Scientist: The target is a DUF3293 domain-containing protein from an unclassified Castellaniella, possibly just one domain of it: MTNLAQAYQGARYYIDTPSPILIIIDQPQPDLQALHQQHRCTHSHILTPCNPHSRRLRPAANLRRLAALRHRLDILSATVLPTHNTDPTGQWPDEPGFWIAGLPPHTIRMLAKSFGQNAWVLCPADTIAQLQWAAG

The starting binder is a nanobody: QVQLVESGGGLVRPGGSLRLSCAASGSTISTITLGWYRQAPGKQRELVARIRSDGSTVYADSVKGRFTISRDNAKNAVYLQMNSLKPEDTAVYYCNALEVGDDVYFYWGQGTQVTVSS

Modelled complex:
Amino acid sequence: MTNLAQAYQGARYYIDTPSPILIIIDQPQPDLQALHQQHRCTHSHILTPCNPHSRRLRPAANLRRLAALRHRLDILSATVLPTHNTDPTGQWPDEPGFWIAGLPPHTIRMLAKSFGQNAWVLCPADTIAQLQWAAG
Amino acid sequence: QVQLVESGGGLVRPGGSLRLSCAASGSTISTITLGWYRQAPGKQRELVARIRSDGSTVYADSVKGRFTISRDNAKNAVYLQMNSLKPEDTAVYYCNALEVGDDVYFYWGQGTQVTVSS
């Protein structure tokens, strides 16, 4: 648990806009304010469906999971942008995912559980991202 | 809805100390992330310190080692102990609550002035 939380907090979360926005847990990112205004929301989330339960899958399996999550988000009519997470230590592969405008945290928790994810990132209005744990 | 009222601001000399208090009403704070933000004239509001329901804390680099955030869930209050104050700490200090439940709720107090001057 502690090692897992440290790994999530140490990761780099990129929102893949033309000028990518770098999110670091517990650090302010002023570009989030502009992004929220552009998409008419007051909070957002970052969620990856890849490598459930912190187990590495083959790239093709992760691509299918990415497509499945995108389909679920399309059903919800969610506004999304692509993201990727990196491990600055180099020990874990990059994970693609989505930035998701708005949506209730409960909805994101259910999606995270459906894709076997331990946590996701909440981007609140103060631009300081926080981890949210799927278990509660 | 959570209402937040700050107190304890004032005028203090450089090197001095102040303790800010924030009383919450309208809901209990035991499951809520609480924080202190500040805004100096002509600047944007910035995070000073945040304390989560599990007691974990985050501090701005400019205040680490000098400021301490704490919470008292029984009194429904959050505090900011400010030591070794500098003129650069002069600002209006705002209490803040971030509640993550069925939706994301963000509450602000009205602010209390802190002035550090000789």

Which site are we looking at?

Colleague: A patch that includes the target's strand residues Leu122, Gln130 and Gln132, the loop residues Asp26, His43, Pro124, Asp126 and Ile128, and Pro105 in a helix. Both chains are numbered sequentially, with no antibody scheme. Every structure and every effect on binding here is a computed prediction, not a measurement. The starting nanobody has no dependable pose on the target.

Scientist: The first step is F106S, in CDR3. What happens?

Colleague: The modelled interface improves greatly, and this becomes the best design so far. With Phe106 there was no settled binding mode. Now the binder's Ser106 rests against the target's Asp126 and hydrogen bonds to it. A small polar side chain probably fits beside that carboxylate more easily than a bulky ring.

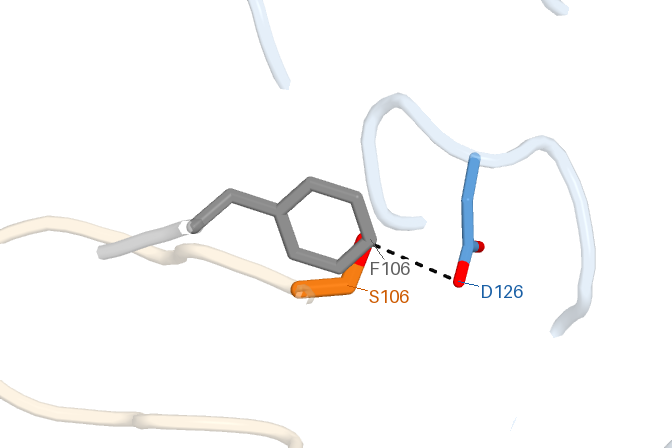
F106S beside target Asp126, with the old side chain gray, the new one orange and target residues blue. Here and below, any dashes link polar atoms that lie close in one sampled model; the description keeps to bonds found in a majority of the models.

Scientist: What about N96Y, also in CDR3?

Colleague: It is expected to reduce affinity sharply, so Asn96 stays. The asparagine only grazed the target's Asp126 and Gln130. Tyrosine presses on Asp126, and the nanobody shifts. Its Tyr37 picks up Asp126 and its Leu47 moves from Asp26 to Ile128, while its Leu98 leaves Gln130 and its Val104 leaves Pro124. The ring seems too large to fit without displacing the binder.

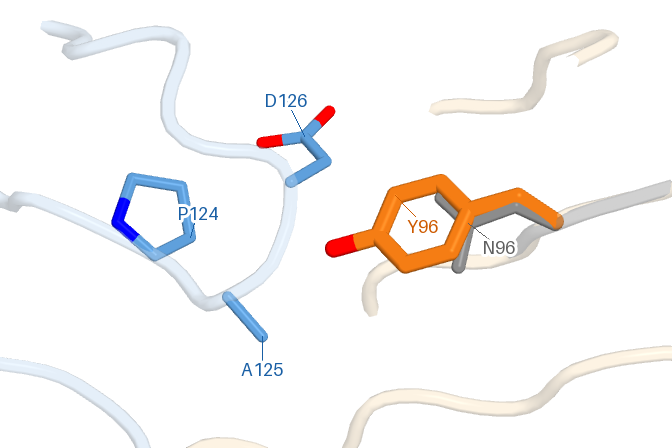
N96Y, with the two binders overlaid, near target Pro124, Ala125 and Asp126.

Scientist: And I32K/S106Y together?

Colleague: The modelled interface deteriorates badly, and neither is kept. The binder's Ile32, in CDR1, had no consistent contact, whereas Ser106 bonded to the target's Asp126. With both replaced, no reliable pose emerges. Restoring an aromatic ring at 106 is a plausible cause, but this step cannot separate the mutations.

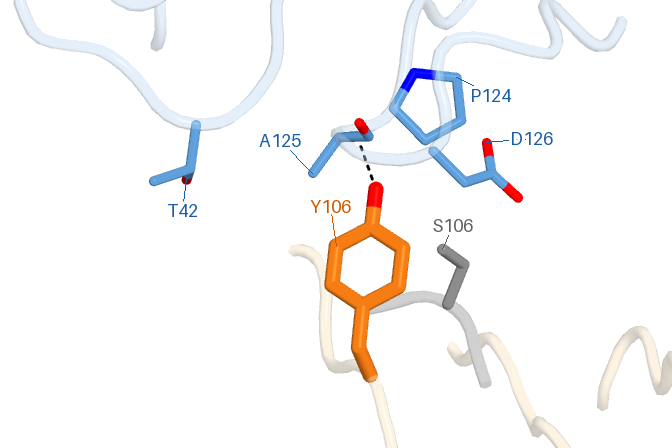
S106Y with target Thr42, Pro124, Ala125 and Asp126.

Scientist: How does R50K, in CDR2, fare?

Colleague: It is expected to enhance affinity and joins Ser106 in the best design so far. Arginine and lysine both form a salt bridge with the target's Asp26 and a hydrogen bond to Gln130, so the contacts don't explain the gain. Lysine's compact charged tip may simply sit better between those partners.

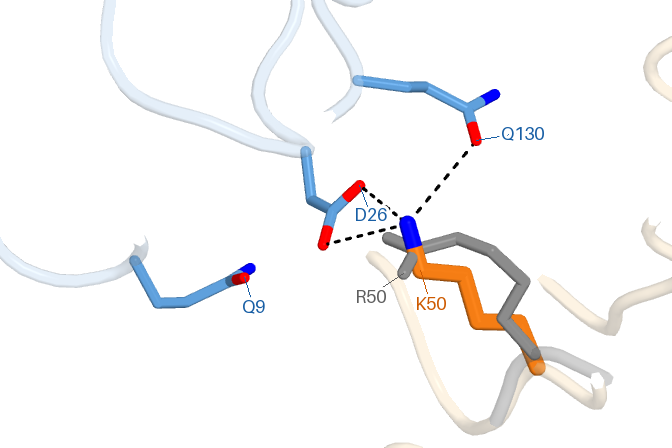
R50K with target Gln9, Asp26 and Gln130.

Scientist: Back in CDR3, what does V104H do?

Colleague: Predicted affinity falls steeply, and valine is retained. The binder's Val104 nestles among the target's His43, Pro105, Leu122 and Pro124, a largely nonpolar surface. With histidine, the model finds no trustworthy pose. A larger, more polar ring presumably suits that spot poorly.

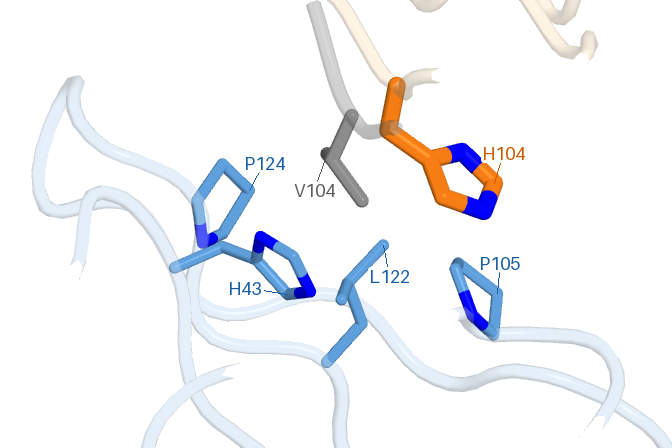
V104H, overlaid on the earlier design, with target His43, Pro105, Leu122 and Pro124.

Scientist: And D102F, in the same loop?

Colleague: The modelled interface is about as good as before, so Asp102 remains. It only brushed the target's Pro104 and Pro105, while phenylalanine lies against Pro104. Aromatic rings often pair well with proline, but this contact brings no evident benefit.

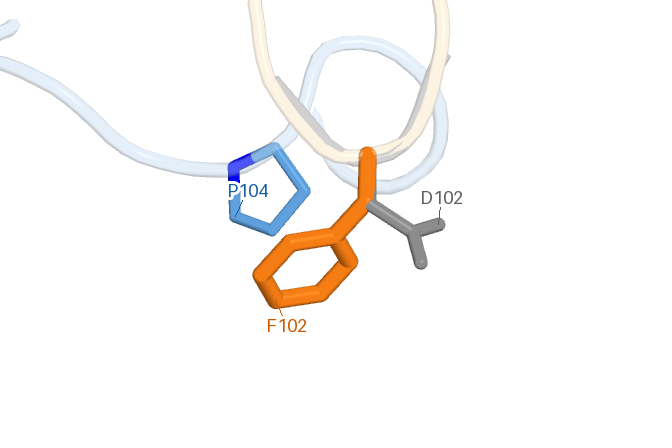
D102F beside target Pro104.

Scientist: What comes of S56F, in CDR2?

Colleague: Expected affinity is essentially unchanged, and the mutation is left out. The binder's Ser56 had no lasting contact. Phenylalanine reaches the target's Met1, and the binder's Arg52 settles against Trp133. Met1 is at the chain's end, which may be too mobile to offer much grip.

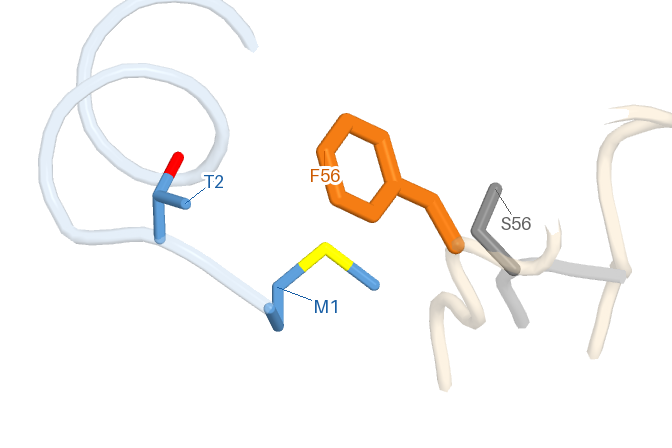
S56F near target Met1 and Thr2.

Scientist: What about V104I?

Colleague: A large deterioration of the modelled interface follows, so Val104 stays. Isoleucine still meets the target's His43, Pro105 and Leu122 but loses Pro124. The binder's Leu98 also trades Pro124 for Leu122, and Ser106 no longer lies snugly on Asp126. Since isoleucine is nonpolar too, this and the histidine result suggest a tight size limit, where even one extra carbon disturbs the neighbours.

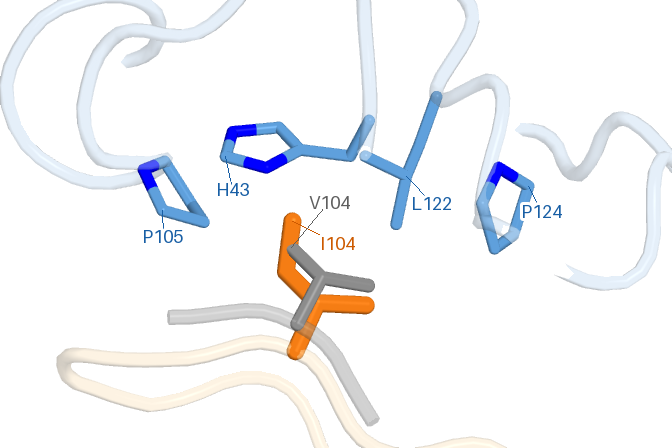
V104I with target His43, Pro105, Leu122 and Pro124.

Scientist: Next is R52K/N96H, in CDR2 and CDR3 respectively.

Colleague: The modelled interface improves, and both enter the best design so far. Where Asn96 hardly reached the target's Asp126, His96 hydrogen bonds to it, and the binder's framework Tyr37 gains a hydrogen bond to Gln130. Lys52 skims the target's Trp133 and Gly136, much as Arg52 skimmed Trp133. Histidine may offer more reach than asparagine without tyrosine's bulk, though neither mutation can be credited alone.

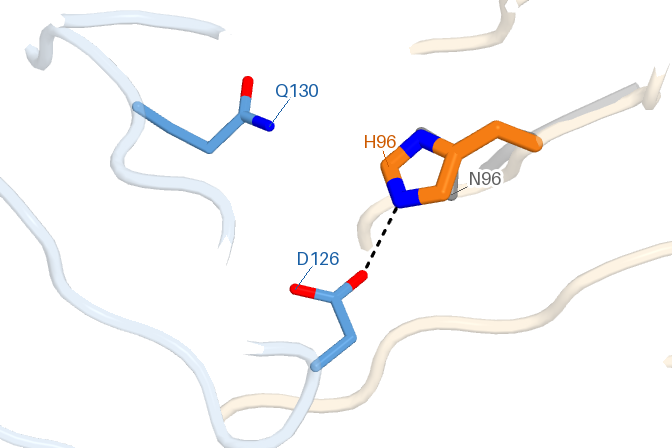
N96H with target Asp126 and Gln130.

Scientist: What does D102S/S106A do to that design?

Colleague: It makes no appreciable difference to predicted affinity and is not adopted. The binder's Ser102 stays at the fringe of the target's Pro104 and Pro105, as aspartate did. Ala106 still rests on Asp126 but cannot make serine's hydrogen bond. Unless the mutations offset each other, being small matters more at 106 than having a hydroxyl.

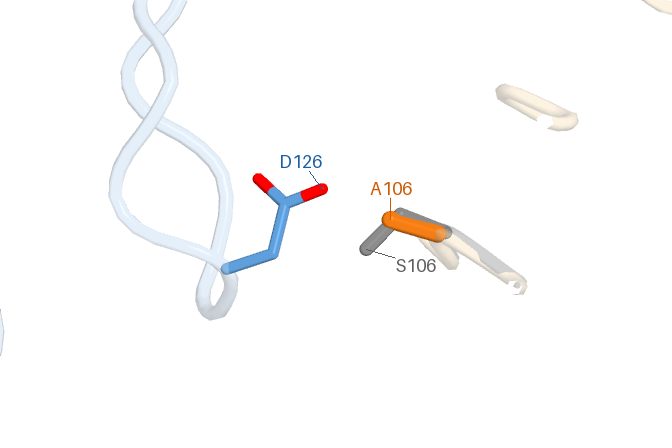
S106A beside target Asp126.

Scientist: And V58N/S106H?

Colleague: That pair is expected to reduce affinity considerably, and both are dropped. In CDR2, Val58 just grazed the target's Met1, whereas Asn58 lies against it and hydrogen bonds to Asp26. His106 contacts the target's Ala125 and Asp126 without serine's hydrogen bond, and the binder's Val104 loses Pro124. Crowding at 106 is a reasonable guess, but Asn58 could contribute.

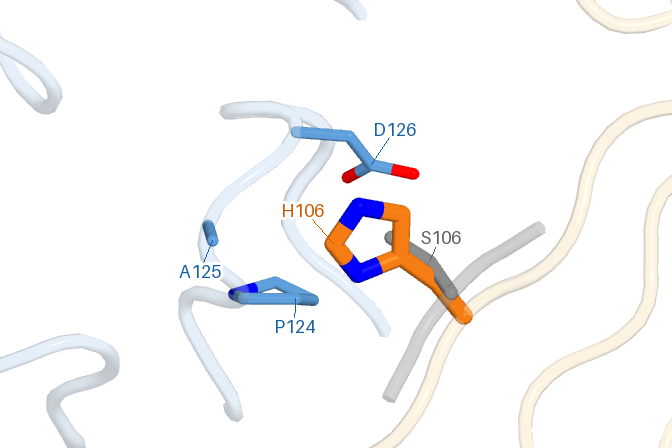
S106H with target Pro124, Ala125 and Asp126.

Scientist: What happens with K50R at this point?

Colleague: The modelled interface deteriorates markedly, so Lys50 is kept. Arginine preserves the salt bridge to the target's Asp26, but both it and the binder's Tyr37 lose their hydrogen bonds to Gln130. Arginine did reach Gln130 before positions 52 and 96 changed, so its broader tip may be harder to accommodate now. In both settings, the predictions prefer lysine.

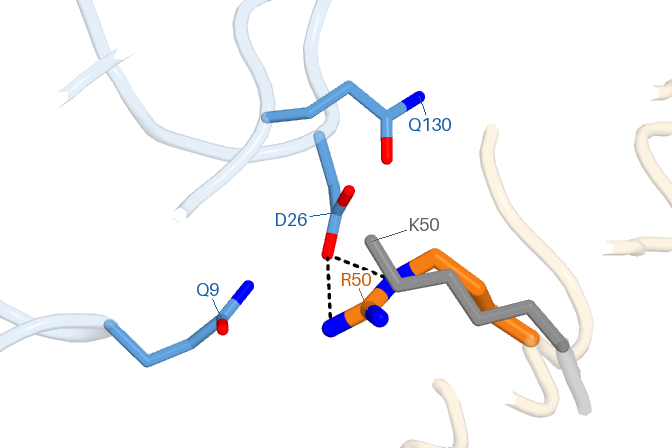
K50R with target Gln9, Asp26 and Gln130.

Scientist: How about L98Y/S106R, both in CDR3?

Colleague: Expected affinity drops a long way, and neither goes forward. The binder's Leu98 lay on the target's Pro124 and Gln130. Tyrosine keeps Gln130 and hydrogen bonds to Gln132, but gives up Pro124. Arg106 forms a salt bridge with Asp126 and leans on Pro124, which the binder's Val104 loses. The new polar contacts apparently cannot make up for the disturbed packing, whichever mutation is responsible.

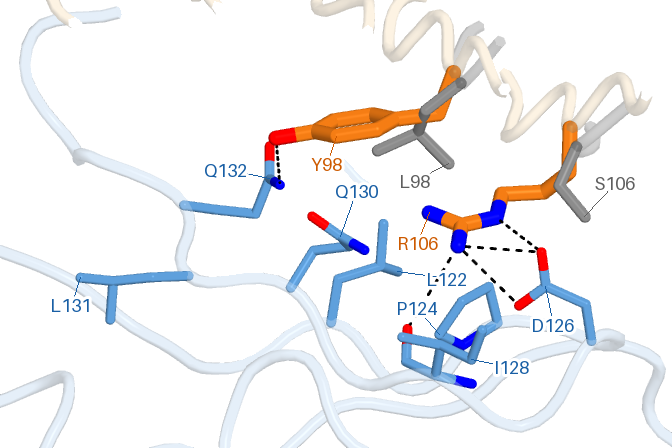
L98Y/S106R with target Leu122, Pro124, Asp126, Ile128, Gln130, Leu131 and Gln132.

Scientist: And K50N/K52R, both in CDR2?

Colleague: The modelled interface deteriorates severely, so both lysines stay. No convincing pose remains. The binder's Lys50 had engaged the target's Asp26 and Gln130, and a short, neutral asparagine cannot supply that salt bridge. Lys52 was peripheral, and earlier designs docked with Arg52, so position 50 is the likelier cause, though it is not isolated here.

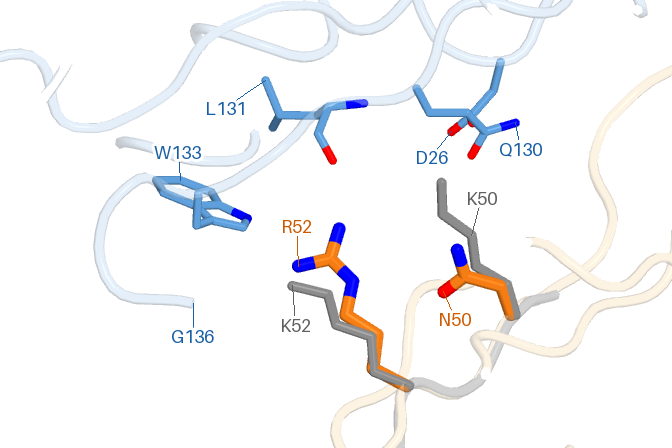
K50N/K52R, overlaid on the earlier design, with target Asp26, Gln130, Leu131, Trp133 and Gly136.

Scientist: What does S106Y do by itself?

Colleague: It is expected to reduce affinity greatly, and serine remains. Tyrosine leaves the target's Asp126, lies on Pro124 and Ala125, and hydrogen bonds to the backbone of Thr42 and Ala125. The whole pose moves. The binder's Tyr37 exchanges Ile128 and Gln130 for Asp126, Leu47 slides from Asp26 to Ile128, and Lys50 gains a salt bridge to Asp126. This isolates the cost of tyrosine and supports the idea that 106 has little room.

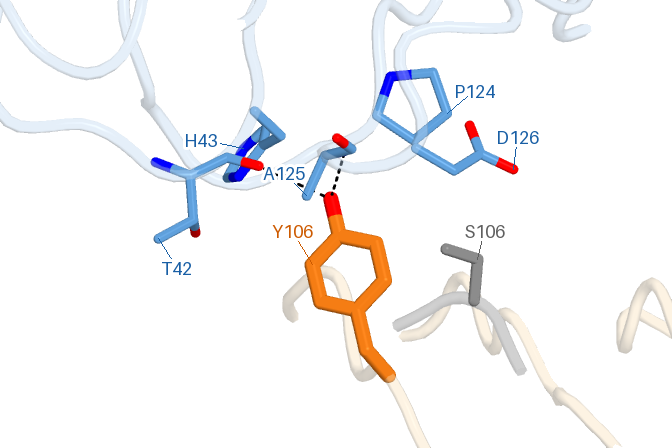
S106Y with target Thr42, His43, Pro124, Ala125 and Asp126.

Scientist: Which design is best overall?

Colleague: The one carrying R50K/R52K/N96H/F106S, whose modelled interface is far better than the start's and is predicted with confidence: QVQLVESGGGLVRPGGSLRLSCAASGSTISTITLGWYRQAPGKQRELVAKIKSDGSTVYADSVKGRFTISRDNAKNAVYLQMNSLKPEDTAVYYCHALEVGDDVYSYWGQGTQVTVSS

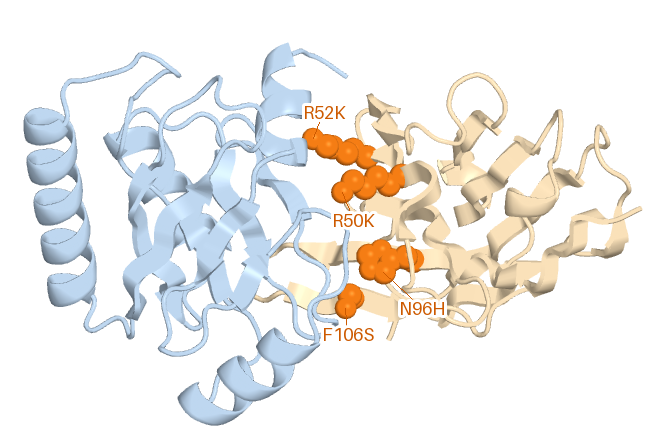
The whole final complex, with the target pale blue, the binder pale orange and side chains that differ from the start as orange spheres.

Scientist: So what does this target want from a binder?

Colleague: The predictions favor hydrogen bonding partners around the target's Asp126, supplied by the binder's His96, Ser106 and framework Trp108. They favor lysine at binder position 50, spanning the target's Asp26 and Gln130. They also favor modest aliphatic side chains in CDR3: Val104 among the target's His43, Pro105, Leu122 and Pro124, Leu98 on Pro124 and Gln130, and Val100 on Pro105.

The framework contributes too. The binder's Tyr37 bonds to Gln130 and, with Trp108, covers Ile128. Its Leu47 rests on Asp26, and its Gln44 bonds to the backbone of Pro28.

Position 106 should stay small, with serine or apparently alanine. Avoid bulky residues there, tyrosine at 96, side chains larger than valine at 104, and arginine or probably asparagine at 50. Aromatic rings at 56 and 102 add contacts without predicted benefit, while several of the large losses share one feature: binder position 104 parts from the target's Pro124.